# Minibinder design against a MarR family transcriptional regulator

The target is a DNA-binding transcriptional regulator of the MarR family, from Alphaproteobacteria.

Target sequence: MADISRPSTSPGASPLFLREDEIRRGVELLYFGYTRLTNAIDQVLARQGLGRAHHRALYFIARQPDLTVGELLRLLAITKQSLGRVLKELHERDMVITRPGQVDRRQKLLRLTEKGAALEADLFAQLQEKLSAAYVSAGQESVTGFWHVLEGLVPESDRQMVFDLRKDRD

Starting binder sequence: NKELEDALFYVDLYISLYAGDDGGVDSYYAAAEGSDEDDEDAVSEEDLQDFEYYLALAIALLSQ

The predicted pose of the binder on its target:
């Protein structure tokens, strides 16, 4: 008589992982995981007088060579004044330059200098070390699930931008 | 010449931010004049002073 099965829903509708306590745990793990992951890059950045805003600019310029200033502004979704300050400070430290566009010479294309590229590579090496250790400990299925959860937090309109960063040019 | 490269970098940066990636000095001034004073993305007085300083510096250095 009590054989009415649960509603025919997909496994993703399980009430257990949707309880308030499970949602709070997710929020807390994202916070602690992210802050502990970024602690080492904060120290590397601070030695250069830089912060996380500078890291984000370095990251995208390294990932997409020849970005324009306007394209970077859209990627970062920050104010023009904030990006102006970030790029000015990076230029003052000899980390970023511009070059004229090949098709439209009025366009100014952003590039990292050797110094800027070395800093970005060092920052990534710190992230890579910590994420690799966590990935090895968790295993592939957990890593894939982690990516699925994080992708679910990225708005649909932004997912193209994330995937475009992974260019396979060779 | 580092000083000239810096001045040109800052001039180009301000133009790209406020007048677009294909803008110029004239379009920068048009953007600065047309800014809504309540717009947090408007050309600030500090940015305009920087722009004018570095533009004048670049012109002086190019005339040497």
């Amino acid at each position: 008589m009590a054989d009415i099965s649960r509603p025919s829903t997909s496994p993703g509708a399980s009430p257990l992982f949707l309880r308030e306590d499970e949602i709070r745990r997710g929020v807390e793990l994202l916070y602690f995981g992210y802050t502990r992951l970024t602690n080492a890059i904060d120290q590397v950045l601070a030695r250069q007088g830089l912060g996380r805003a500078h890291h984000r600019a370095l990251y995208f310029i390294a990932r997409q060579p020849d970005l324009t200033v306007g394209e970077l502004l859209r990627l970062l979704a920050i104010t023009k004044q904030s990006l102006g300050r970030v790029l000015k400070e990076l230029h003052e430290r000899d980390m970023v330059i511009t070059r004229p566009g090949q098709v439209d010479r009025r366009q100014k294309l952003l590039r990292l200098t050797e110094k800027g590229a070395a800093l970005e590579a060092d920052l990534f090496a710190q992230l890579q070390e910590k994420l690799s250790a966590a990935y090895v400990s968790a295993g592939q299925e957990s890593v894939t699930g982690f990516w699925h959860v994080l992708e679910g937090l990225v708005p649909e309109s932004d997912r193209q931008m994330v995937f475009d960063l992974r260019k396979d040019r060779d | 010449n580092k000083e000239l490269e810096d001045a040109l970098f800052y001039v180009d940066l301000y133009i790209s931010l406020y007048a677009g990636d294909d803008g110029g000095v004239d379009s920068y001034y048009a953007a600065a004049e047309g800014s809504d004073e309540d717009d947090e993305d408007a050309v600030s007085e500090e940015d305009l002073q920087d722009f004018e300083y570095y533009l004048a510096l670049a012109i002086a250095l190019l005339s040497q």

All structures and binding outcomes here are computed predictions, not laboratory measurements.

## 1. L17F/A42P

The starting design served as the first reference. Binder L17, in helix 1, sat against target V69, K80 and L83, while the backbone of loop residue A42 hydrogen-bonded to target Q81. Predicted binding was greatly reduced, and the variant could not be placed reliably on the target. Phenylalanine may have been too bulky for the leucine's site, or proline, which lacks a backbone NH, may have disturbed the loop.

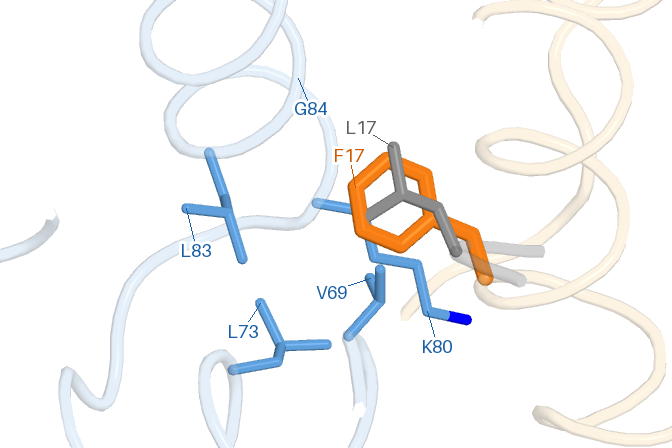
L17F near target V69, K80 and L83, with the old side chain gray, the new one orange and target residues blue. Throughout, dashed lines are the polar contacts of just the one model drawn; only those that persist from model to model count as bonds in the text.

## 2. F9H/L17A

Binder F9, also in helix 1, lay across target H91 and the strand residues V96, I97 and T98. It was changed along with L17, the partner of target V69, K80 and L83. The variant came out far behind in the prediction, with no dependable binding mode. Both changes gave up nonpolar surface, which probably weakened the helix's hold in two places.

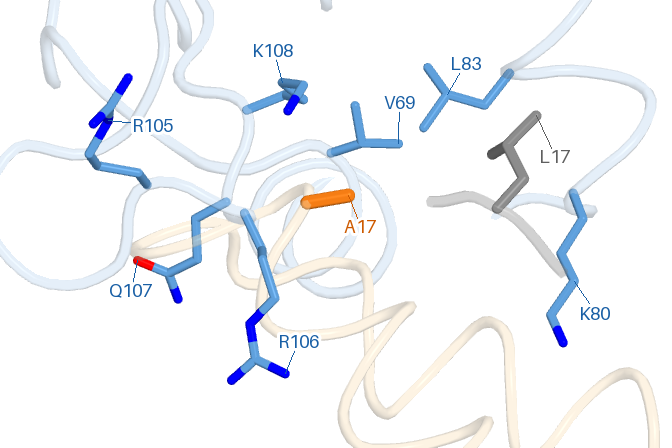
L17A, overlaid on the reference pose, near target V69, K80 and L83.

## 3. F9S/D41Q

Binder F9 covered target H91 and the neighboring strand, and loop residue D41 touched target T79 and K80 while hydrogen-bonding to the K80 backbone. The modelled interaction got much weaker. S9 only grazed H91, and Q41 kept the hydrogen bond but lost T79. Binder L13 and Y54 picked up target K88, apparently poor compensation. Losing the ring was the likelier cause, though it was not tested alone.

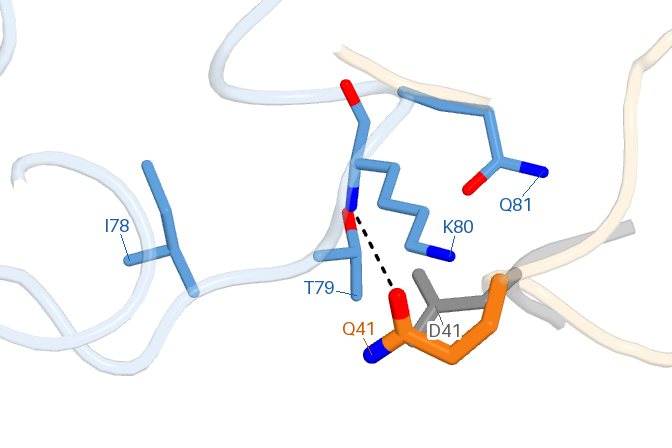
D41Q beside target T79, K80 and Q81.

## 4. F9Y/D21S

Binder F9 rested on target H91 and V96 through T98. Loop residue D21 lay against target T68 and hydrogen-bonded to both T68 and the G70 backbone. Together the changes were expected to hurt binding. Y9 gained a hydrogen bond to the backbone of target L87 but let go of V96. S21 still touched T68 without either hydrogen bond, so the shorter side chain may have cost more than the new hydroxyl returned.

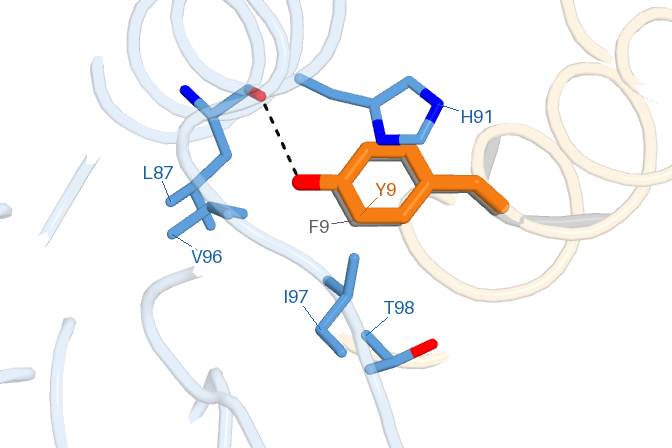
F9Y among target L87, H91, V96, I97 and T98.

## 5. F9N/D12E/D22V

In binder helix 1, F9 met target H91 and the adjacent strand, and D12 met target K108. Loop residue D22 only brushed target D104 and R106. Predicted binding fell sharply. E12 stayed on K108 and V22 settled against R106, but N9 hardly reached H91 and T98. Binder L13 also shifted from target V69 and G84 toward K88, suggesting that helix 1 sat differently without its aromatic anchor.

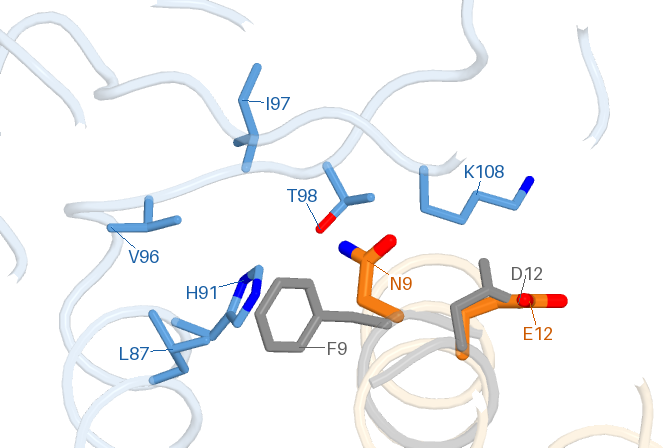
F9N and D12E with target H91, V96, T98 and K108.

## 6. K2R/L17Q/D41N

Binder K2, at the start of helix 1, had only a glancing contact with target H91. L17 touched target V69, K80 and L83, and D41 engaged T79 and K80. The prediction put this variant far behind the reference. R2 formed a salt bridge with target D94, binder Y14 hydrogen-bonded to target K88, and both Q17 and N41 bonded to the K80 backbone. However, N41 lost T79 and Q17 gave up the leucine's packing, which the added polar contacts probably could not replace.

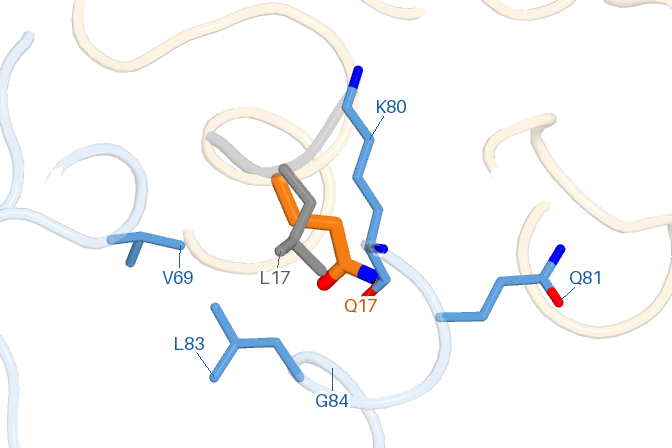
L17Q near target V69, K80 and L83.

## 7. Y10F/E40D/S44D

Binder Y10, in helix 1, leaned on target K88 and H91. In the loop, E40 touched target T79 and hydrogen-bonded through its backbone to Q81, which S44 only skimmed. The modelled interaction got weaker. F10 retained the tyrosine's partners, but D40 and D44 merely brushed Q81, and binder L13 lost target G84. The loosened loop at position 40 was a plausible cause.

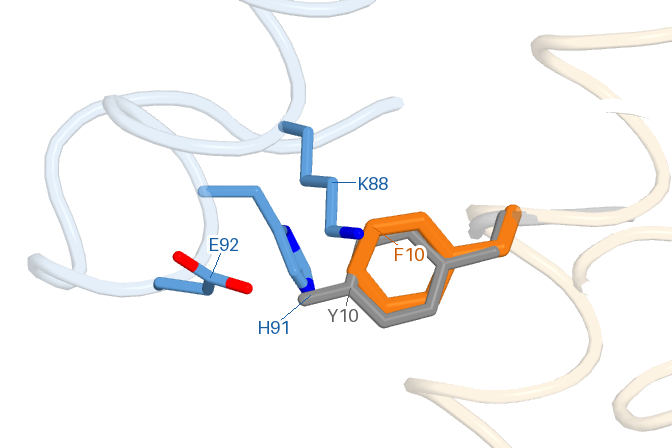
Y10F beside target K88, H91 and E92.

## 8. D26E/G34A

Neither binder D26, in helix 2, nor G34, in a loop, had a lasting contact with the target. Predicted binding was essentially unchanged, and the reference was retained. E26 and A34 also stayed clear of the target, which probably explained why these mild changes mattered so little.

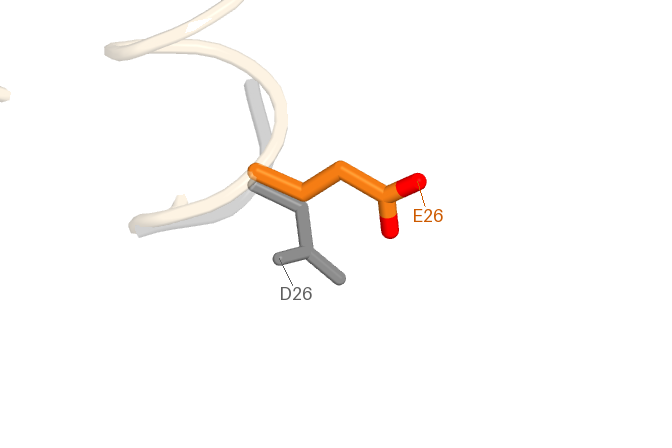
D26E, with no target residue close enough to be drawn.

## 9. Y10H/D47E

Binder Y10 touched target K88 and H91, while D47, in helix 3, hardly reached target Q81. The variant came out ahead in the prediction and became the reference. H10 kept only K88, the longer E47 rested against Q81, and binder Y14 gained a hydrogen bond to K88, although E40 lost target T79. The extra reach at 47 or the rearrangement around K88 could have been responsible.

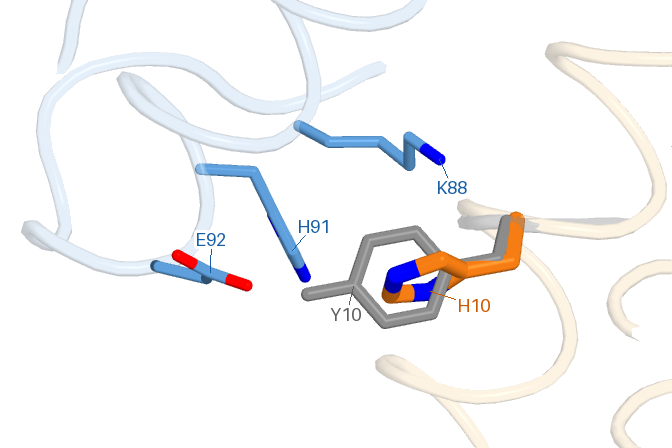
Y10H beside target K88, H91 and E92.

## 10. E5D/F9W/G24D

In the new reference, binder F9 contacted target L87, H91, V96 and T98. E5, in helix 1, and G24, in a loop, had no persistent partners. The modelled interaction stayed about as strong, and the changes were not kept. D5 and D24 remained out of contact. W9 lay on L87, K88 and H91, away from the strand, and binder L13 lost target G84. Another large aromatic ring thus seemed acceptable at 9, without evident advantage.

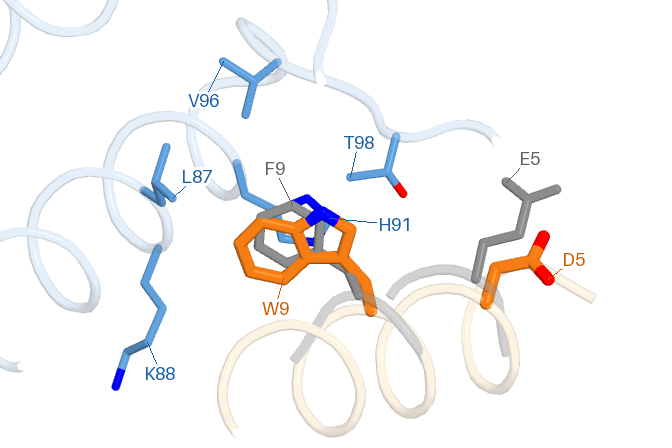
F9W and E5D with target L87, K88, H91, V96 and T98.

## 11. D12Q/S16I/Y18E

All three changes lay in binder helix 1, where D12 formed a salt bridge with target K108, S16 touched V69 and Y18 lay against K80. The combination was expected to hurt badly, and no trustworthy complex emerged. It removed the charge facing K108, put a branched side chain beside V69 and took the ring away from K80. Any of these could have contributed.

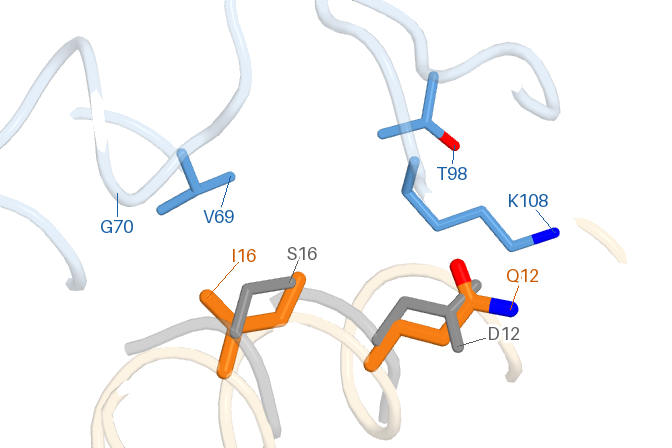
D12Q and S16I near target V69, G70 and K108.

## 12. L13Y/S16L

Binder L13, midway along helix 1, nestled against target V69, G84 and L87, with S16 also meeting V69. Predicted binding dropped steeply, leaving the binder's placement uncertain. Glycine's lack of a side chain lets a partner approach closely, so enlarging both residues may have pushed the helix away from the snug surface around G84 and V69.

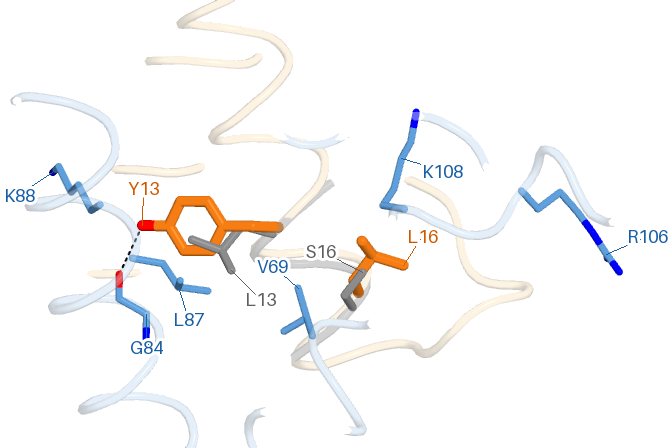
L13Y and S16L near target V69, G84 and L87.

## 13. L17K/Y18H

Binder L17 contacted target V69, K80 and L83, and its neighbor Y18 also rested on K80. This variant finished far behind in the prediction and had no well-defined position on the target. Lysine brought a positive charge to a largely nonpolar site beside the target's own K80, a likely mismatch. The smaller ring at 18 may have added to the loss.

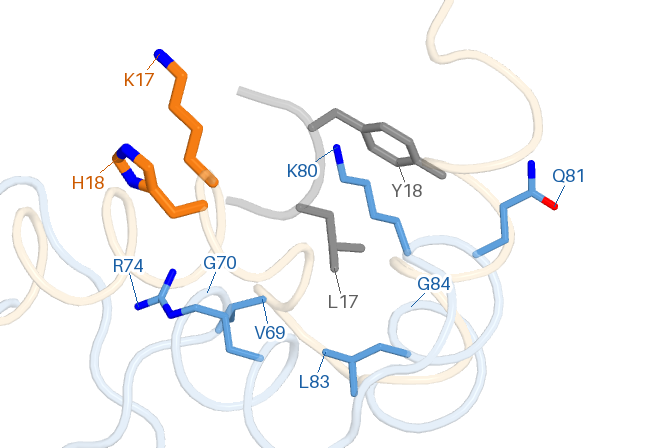
L17K and Y18H, overlaid on the reference pose, near target V69, K80 and L83.

## 14. D41N/A42D

In the binder loop, D41 touched target T79 and K80 and hydrogen-bonded to the K80 backbone, while the A42 backbone bonded to target Q81. Predicted binding improved, making this variant the reference. N41 and D42 preserved those contacts. Around them, binder E40 regained T79, and the backbones of binder D39 and L17 gained hydrogen bonds to Q81 and K80, respectively. Moving the negative charge along by one residue may have seated the loop better. D41N had also appeared in variant 6, where L17Q could have masked any benefit.

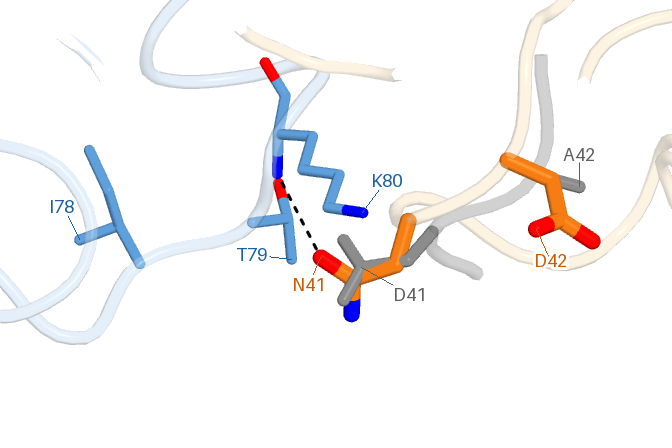
D41N and A42D beside target I78, T79 and K80.

## 15. F9Q/L17K

Binder F9 lay on target L87, H91, V96 and T98. L17 met target V69, K80 and L83, with a hydrogen bond from its backbone to K80. The modelled interaction became far weaker, and no convincing binding arrangement was found. Both hydrophobic side chains had become polar, and the improved loop apparently could not hold the binder in place without them.

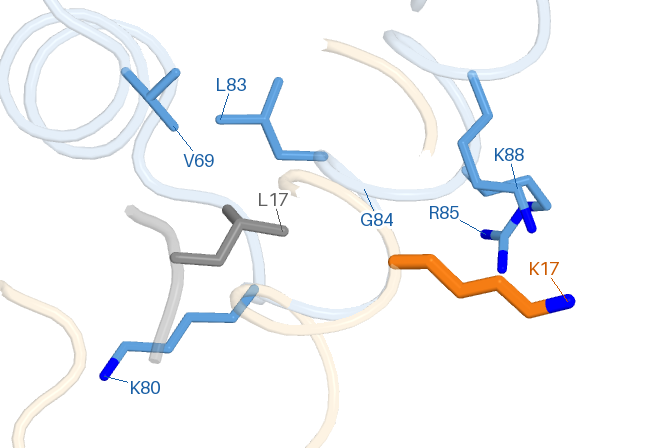
L17K, overlaid on the reference pose, near target V69, K80 and L83.

## 16. H10L/E37P/V43P

Binder H10 rested on target K88. In the loop, E37 had no regular partner and V43 only skimmed target Q81. The changes were expected to help, and all were carried into a new reference. L10 stayed on K88, the P37 backbone gained a hydrogen bond to Q81, and P43 remained peripheral. Binder F9 regained target I97, while Y14 lost its bond to K88. The prolines may have stiffened the loop in a useful shape, and leucine may have suited both the helix and the aliphatic stem of K88.

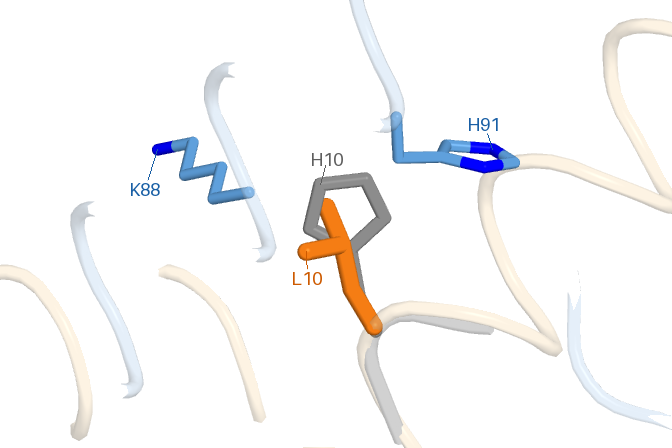
H10L beside target K88 and H91.

## 17. L17F/S44Q

Binder L17 still touched target V69, K80 and L83, and loop residue S44 now lay against target Q81. Predicted binding was severely reduced, with no reliable docking arrangement. L17F had given the same result in variant 1 alongside a different change. That pointed to crowding by the ring, although an effect of S44Q could not be excluded.

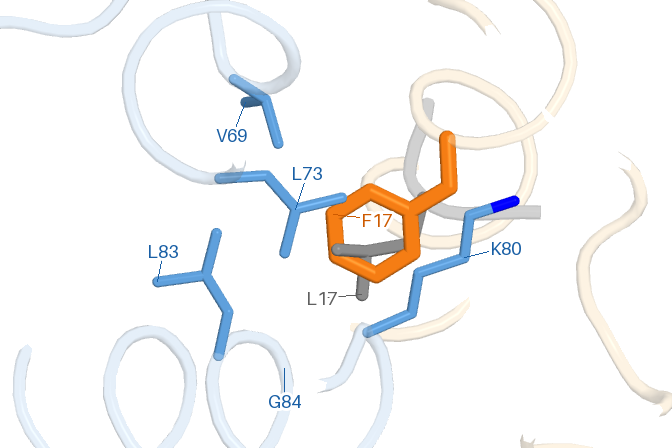
L17F among target V69, L73, K80, L83 and G84.

## 18. P37D/N41D

The backbone of binder P37 hydrogen-bonded to target Q81, while N41 touched target T79 and K80 and bonded to the K80 backbone. The variant came out behind in the prediction and was not kept. D37 made no lasting contact, D41 held K80 but lost T79, and the binder's L17 backbone lost its bond to K80. Greater flexibility, or repulsion within an already acidic loop, may have unsettled this region.

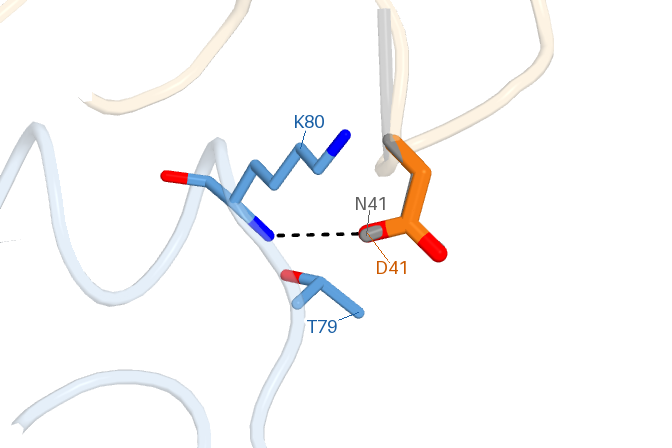
N41D beside target T79 and K80.

## The final design and what the target favors

Variant 16 was the best design overall. It differed from the start by Y10L/E37P/D41N/A42D/V43P/D47E, came out far ahead of it in the prediction, and had a confidently modelled interface.

Final binder sequence: NKELEDALFLVDLYISLYAGDDGGVDSYYAAAEGSDPDDENDPSEEELQDFEYYLALAIALLSQ

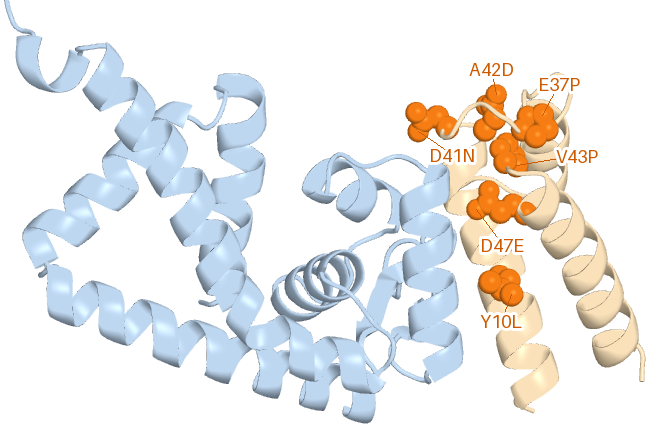
The whole final complex, with the target pale blue, the binder pale orange and side chains that differ from the start as orange spheres.

Every variant combined changes, so preferences at single positions remain inferences. The predictions favored a hydrophobic face on binder helix 1: a large aromatic at 9 against target L87, H91 and V96 through T98, leucine at 13 against V69, G84 and L87, and leucine at 17 against V69, K80 and L83. Position 10, on target K88, was more permissive, with histidine and leucine each appearing in an improved variant.

Around that face, the best model retained a small S16 by target V69, Y18 on K80, and aspartates at 6, 12, 21 and 50 for H91, K108, T68/G70 and K88, respectively. D6 and D50 were never varied. At target T79, K80 and Q81, the predictions favored a loop offering backbone hydrogen bonds, with E40, N41, D42 and prolines at 37 and 43.

The predictions argued against small or polar replacements for F9, added bulk at 13 and 16, and every replacement tried for L17. New polar contacts did not make up for lost hydrophobic packing in these models.